The target was adenosylcobinamide-phosphate guanylyltransferase from Bacillota, an enzyme of cobalamin biosynthesis.

Target sequence (possibly a single domain): MDLIIGGAYQGKLTLAAQEYGLTPEDICDLAADDPVPGVRCYIHLEELTRRQEDTESYLPLLAAAEVVIAREIGSGVVPMDAGERAWRERHGRLLRQLAQQAGSVRRVFCGLTEVLK

Starting minibinder, 69 residues in three helices: SPEVFEAIYELLAEFLERNGINLSEAEKRERFVAFYEIELAEVPPEDITPEYVKDYLGALNAFRKAVQS

Backbone model:
């Protein structure tokens, strides 16, 4: 499994679709659906982690994909409620677990692609 | 303010250099514009401070270190 991270609207899906030869049928949008067996590409992982407290149970399905696309959480120094803080911890933990299992990790930042792993 | 703008520019330039991204001065300014317009697009202008940017870039560095360790 390969992981592509970055801020919102960084063209991550366009990059993945070209590189992995993806069609719309290959993509599970986690904003709308939960992980299922046989998915080639997951997008919007941050939407799954927002609505689910136990995201680690999905790790085997996510890791079985060819590519997972996720928003990277930037720091926020502004006060935030307990729900937002819990979400950031869940999402960050899941990203680190996925990164451990990933064969490659790339970040899209300021229009640049950086290889992290 | 020009002072805030300069401080954020310096933070971004240091981040790029520490991550092995060596750019000309012109390229650094181009990336600074992209940083402000893309990375900070959803941040209210009043919340864009040197402290916010420092913490933002620090979180990115922390994740890179965790992945590479």
């Amino acid at each position: 499994m390969d992981l592509i991270i970055g801020g919102a609207y960084q063209g991550k899906l366009t990059l993945a679709a070209q590189e992995y030869g993806l069609t719309p049928e290959d993509i599970c949008d986690l904003a709308a659906d939960d992980p299922v067996p046989g998915v080639r590409c997951y997008i919007h992982l941050e939407e799954l982690t927002r609505r689910q407290e136990d995201t680690e149970s999905y790790l085997p399905l996510l890791a079985a994909a060819e590519v997972v696309i996720a928003r990277e959480i930037g720091s926020g120094v502004v006060p935030m409620d307990a729900g937002e803080r819990a979400w950031r911890e869940r999402h960050g933990r899941l990203l680190r677990q996925l990164a451990q299992q990933a064969g490659s990790v790339r970040r899209v930042f300021c229009g640049l692609t950086e290889v992290l792993k | 303010s020009p002072e805030v703008f300069e401080a954020i520019y310096e933070l971004l330039a240091e981040f790029l250099e520490r991550n092995g991204i060596n750019l000309s001065e012109a390229e650094k300014r181009e990336r600074f514009v992209a940083f402000y317009e893309i990375e900070l697009a959803e941040v209210p202008p009043e919340d864009i401070t040197p402290e916010y940017v420092k913490d933002y870039l620090g979180a990115l560095n922390a994740f890179r270190k965790a992945v590479q360790s």

The site centered on the target's F109, C110 and L112, with neighboring strands, a helix and the loop around G74 to V78 completing it. All binding effects described here came from a structure prediction model, not from experiments. Each variant was made from and compared with the reference, meaning the best design up to that point.

## Variant 1: E42→V, R64→N

Binder loop residue E42 formed a salt bridge with target R71, while R64 in helix 3 paired with target E114 and lay against L116. Predicted affinity fell with both replaced. V42 touched target Y9 and N64 hydrogen-bonded to target R107, apparently poor compensation for the lost ion pairs.

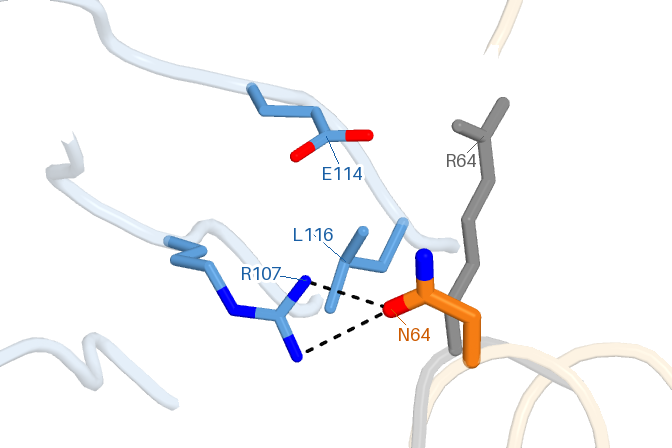
R64→N, with the old side chain gray, the new one orange, and target R107, E114 and L116 blue. These views use one predicted model apiece and draw its polar contacts as dashes; the text follows the consensus of the predictions, so the two can differ.

## Variant 2: D47→M, D55→Y

Binder D47, in a loop, grazed target V78, and D55 in helix 3 rested on target V77. Predicted affinity was about unchanged. M47 found no steady partner and Y55 only brushed target G76, suggesting that neither acid was essential.

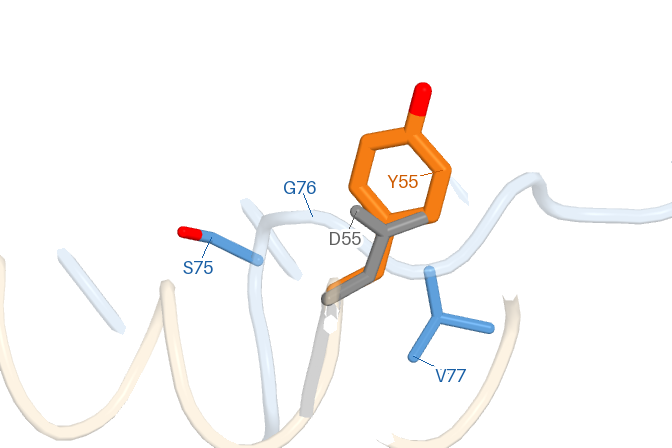
D55→Y beside target S75, G76 and V77.

## Variant 3: Y52→M, V67→M

In binder helix 3, Y52 touched target V77, and V67 nestled among target V105, L116 and K117. This variant was expected to be a much weaker binder. It could not be placed reliably on the target, leaving no contacts to show which methionine was responsible.

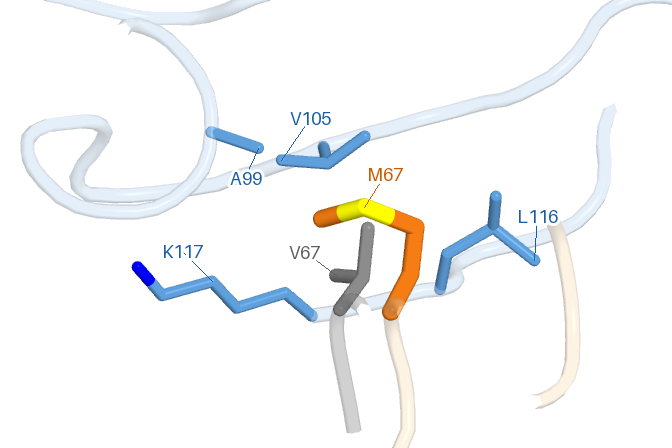
V67→M among target A99, V105, L116 and K117.

## Variant 4: N19→E

N19 in binder helix 1 just reached target E114. The mutation was expected to neither help nor hurt. E19 gained a salt bridge to target R107 but sat near the negative E114, so attraction and repulsion may have canceled.

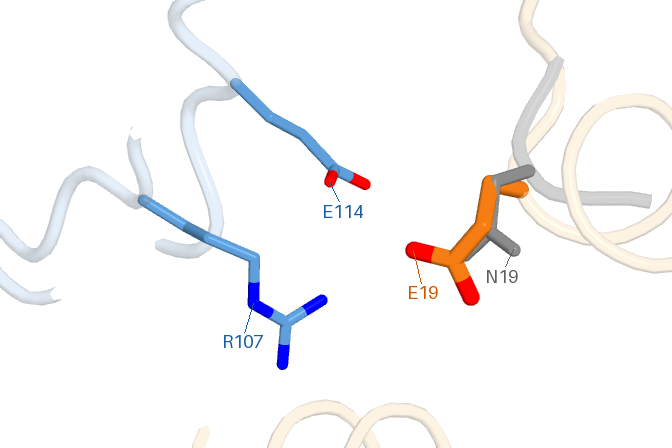
N19→E with target R107 and E114.

## Variant 5: N19→Y, F35→Y

Binder N19, near target E114, changed along with helix 2's F35, which lay against target F109 and C110. The pair was predicted to destabilize the complex severely, and no trustworthy binding mode emerged. An added hydroxyl at 35 may have crowded a nonpolar contact, though Y19 could also have contributed.

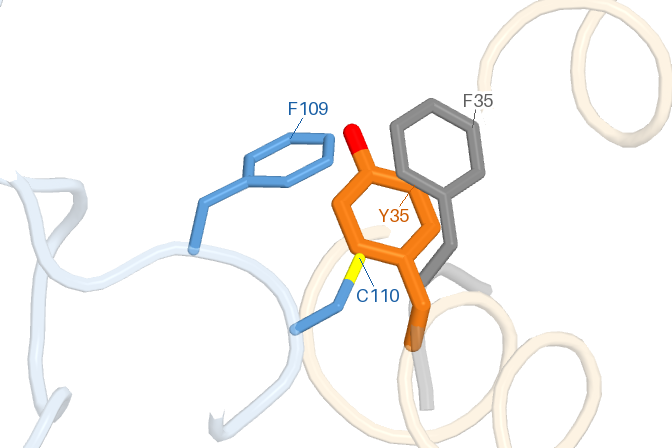
F35→Y overlaid on the reference pose, with target F109 and C110.

## Variant 6: R31→H, E39→F

In binder helix 2, R31 and E39 both hydrogen-bonded to the backbone of target C110. R31 also touched target L112, while E39 touched target F109 and hydrogen-bonded to Q10. Predicted affinity was far lower, and the binder's placement became uncertain. Histidine is shorter than arginine and phenylalanine has no polar group, so losing the backbone bonds was a plausible cause.

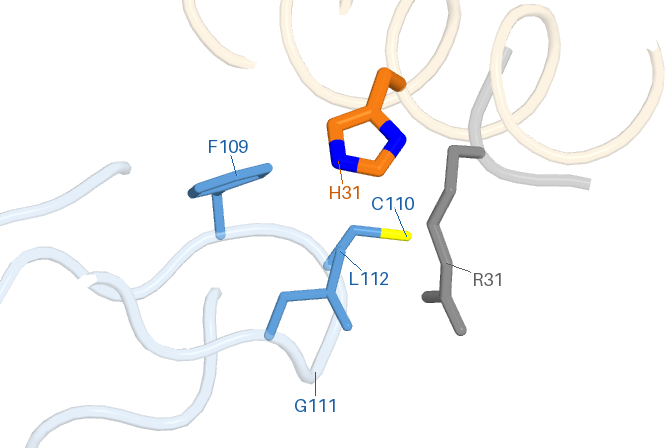
R31→H near target F109 through L112.

## Variant 7: F15→E

F15 in binder helix 1 leaned on target F109. Glutamate here was expected to hurt. E15 made no lasting target contact, probably because a carboxylate prefers water to an aromatic surface.

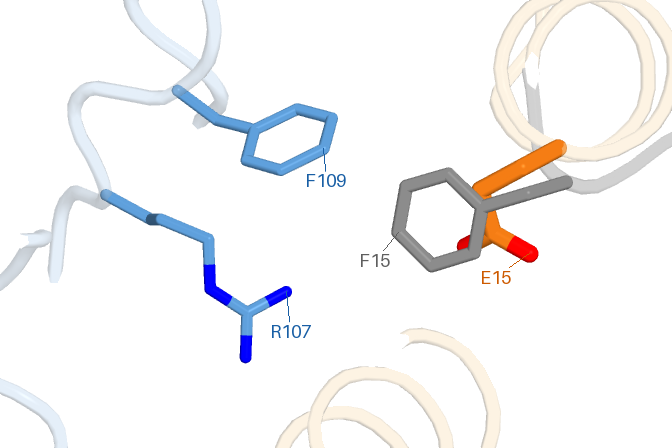
F15→E with target R107 and F109.

## Variant 8: R31→L, Y52→L

Binder R31 engaged the target's C110 backbone and L112, and binder Y52 met target V77. With leucine at both, predicted affinity fell sharply. No dependable complex was modelled. Leucine cannot supply arginine's side-chain hydrogen bond, but losing the ring at 52 might also have mattered.

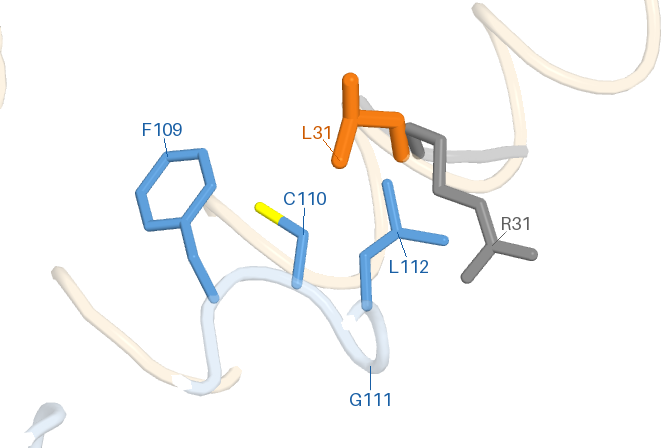
R31→L overlaid on the reference pose, with target F109 through L112.

## Variant 9: L57→I

L57 in binder helix 3 contacted target F109. Predicted affinity was lower with its isomer. I57 lost that contact, and although helix 1 gained some, binder A34 left target C110 and binder E39 left target Q10 and F109. Branching closer to the backbone may have shifted how the helices sat.

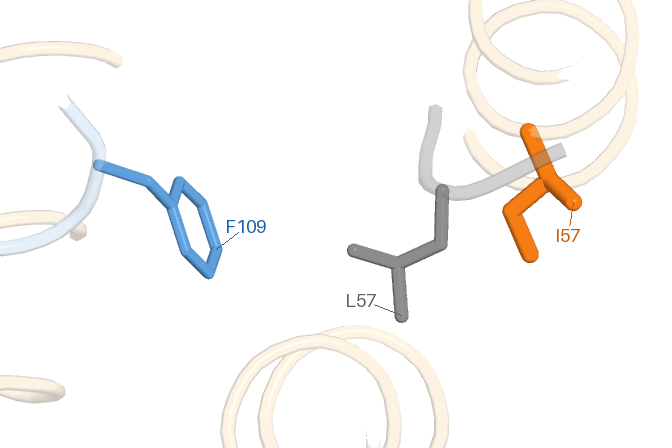
L57→I beside target F109.

## Variant 10: Y52→F

This mutation removed the hydroxyl from binder Y52, which rested against target V77. Predicted affinity stayed about level. F52 kept the contact, suggesting that the ring sufficed.

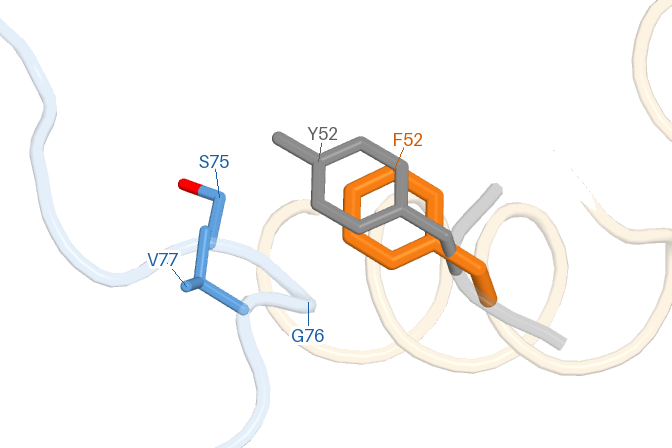
Y52→F with target S75, G76 and V77.

## Variant 11: I38→R, R64→A

I38 in binder helix 2 touched target Q10, and binder R64 engaged target E114 and L116. The variant was expected to bind about as well as the reference. R38 still met Q10, and A64 kept L116 but lost the E114 salt bridge. That bridge therefore looked dispensable, although R38 or new contacts elsewhere could have masked a cost.

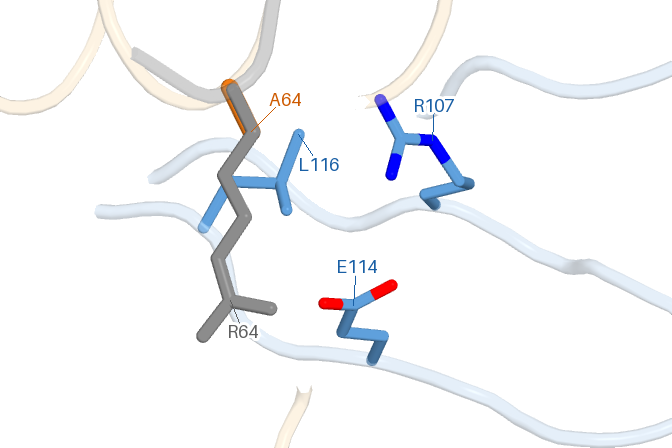
R64→A with target R107, E114 and L116.

## Variant 12: I21→V, L60→N

Binder loop residue I21 touched target L112. L60 in helix 3 sat among target E72, R107 and F109, its backbone hydrogen-bonded to R107. The mutations were expected to hurt badly, and the resulting pose was unreliable. A polar amide in leucine's enclosed position seemed the likelier cause, but neither change was tested alone.

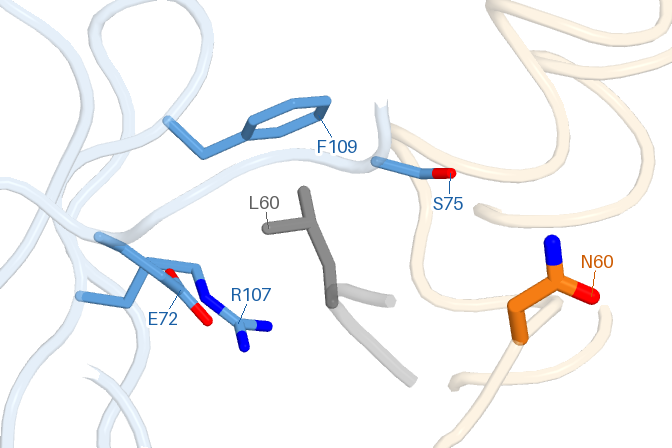
L60→N overlaid on the reference pose, with target E72, S75, R107 and F109.

## Variant 13: F35→L

Binder F35 pressed against target F109 and C110 from helix 2. Predicted affinity rose with leucine, and this variant became the reference. L35 kept the same partners, so the contacts alone did not explain the gain. A smaller nonpolar side chain may simply have fitted more comfortably.

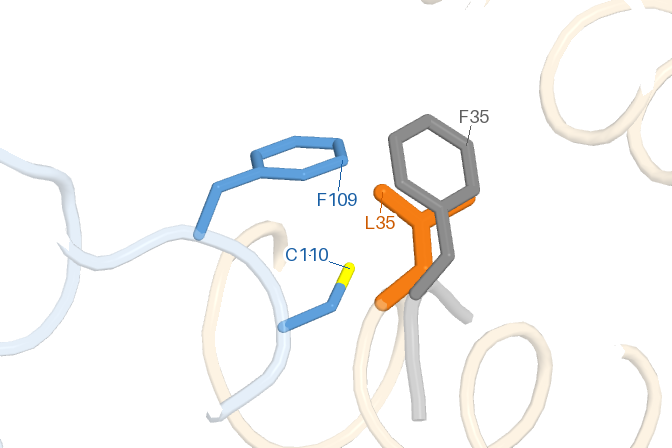
F35→L against target F109 and C110.

## Variant 14: D55→T

In the new reference, binder D55 only skimmed target S75, G76 and V77. Threonine left predicted affinity essentially where it was. T55 had no persistent contact, again suggesting that this position contributed little.

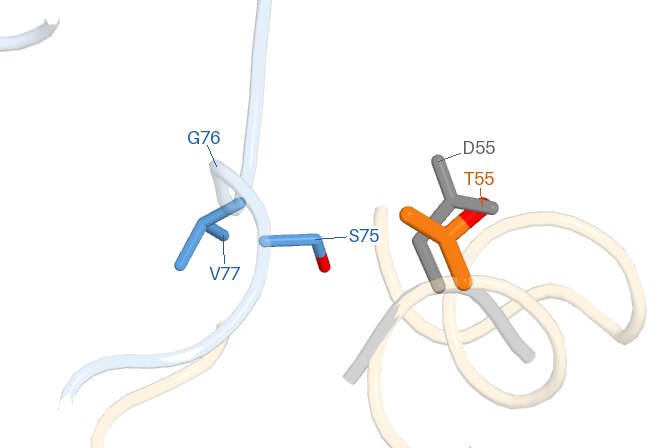
D55→T near target S75, G76 and V77.

## Variant 15: L16→R, D55→N

L16 in binder helix 1 lightly touched target L112, and binder D55 skimmed target S75 to V77. A far weaker binder was predicted, with no reliable placement. Since position 55 had tolerated other residues, the likelier problem was arginine's charge beside a hydrophobic patch.

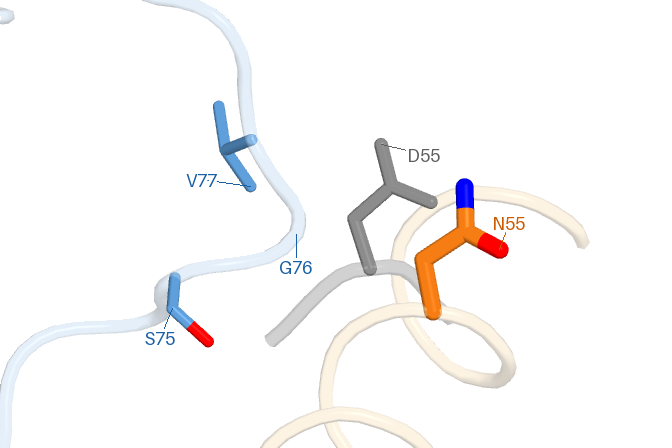
D55→N near target S75, G76 and V77.

## Variant 16: L16→F, K28→L

Binder L16 grazed target L112, while K28 in helix 2 had no steady partner on the target. Together the mutations were predicted to stabilize the complex, and both joined L35 in the reference. F16 lay against target F109 and L112, whereas L28 still made no regular contact. The larger ring plausibly filled a hydrophobic gap, though an indirect contribution from L28 could not be excluded.

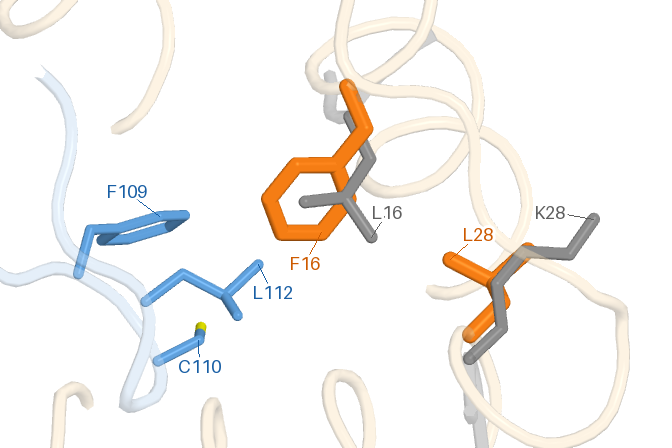
L16→F and K28→L with target F109, C110 and L112.

## Variant 17: I38→H, F63→R

Binder I38 now just brushed target Y9, and F63 in helix 3 occupied a pocket of target I5, L95, R96 and L116. Predicted affinity fell steeply. H38 hydrogen-bonded to the Y9 backbone and touched target Q10. R63 gave up the pocket contacts for a salt bridge with target E72, close to the positive R107. Lost hydrophobic burial and charge repulsion probably outweighed the new polar contacts.

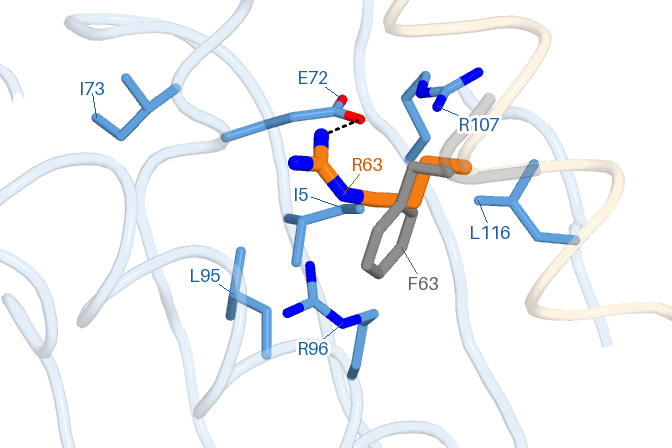
F63→R with target residues including I5, E72, L95, R96, R107 and L116.

## What the predictions favored

The best design was variant 16, carrying L16→F, K28→L and F35→L. Its predicted affinity was far higher than the starting design's, and its interface was modelled with confidence.

Final sequence: SPEVFEAIYELLAEFFERNGINLSEAELRERFVALYEIELAEVPPEDITPEYVKDYLGALNAFRKAVQS

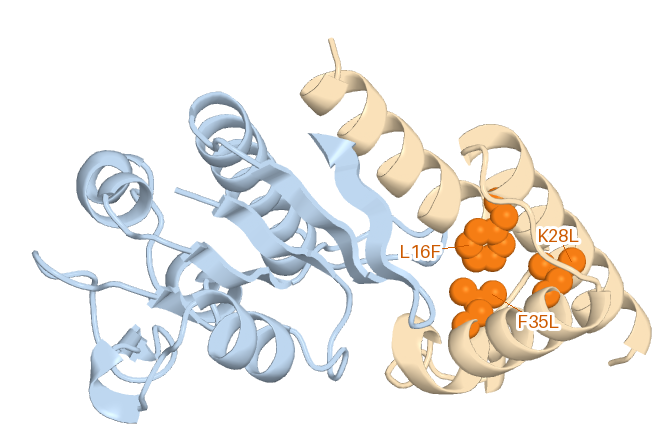
The final complex, with the target pale blue, the binder pale orange and the mutated side chains as orange spheres.

The predictions favored surrounding target F109 with nonpolar side chains from all three helices: binder L12, F15, F16, L35, L57 and L60. Shape mattered too, with leucine preferred over phenylalanine at 35 and over isoleucine at 57. Binder F63 and V67 covered a second hydrophobic area around target L116, while binder R31 and E39 supplied hydrogen bonds to the target's C110 backbone. Support for those four came from their contacts and from paired mutations only.

The binder's edges were more forgiving, accepting glutamate at 19, phenylalanine at 52, and threonine or tyrosine at 55. The predictions argued against putting charged or polar residues at binder positions 15, 16, 60 and 63, and against giving up the hydrogen bonds to target C110. No variant that added a salt bridge had higher predicted affinity, so close nonpolar fit looked like the better priority at this site.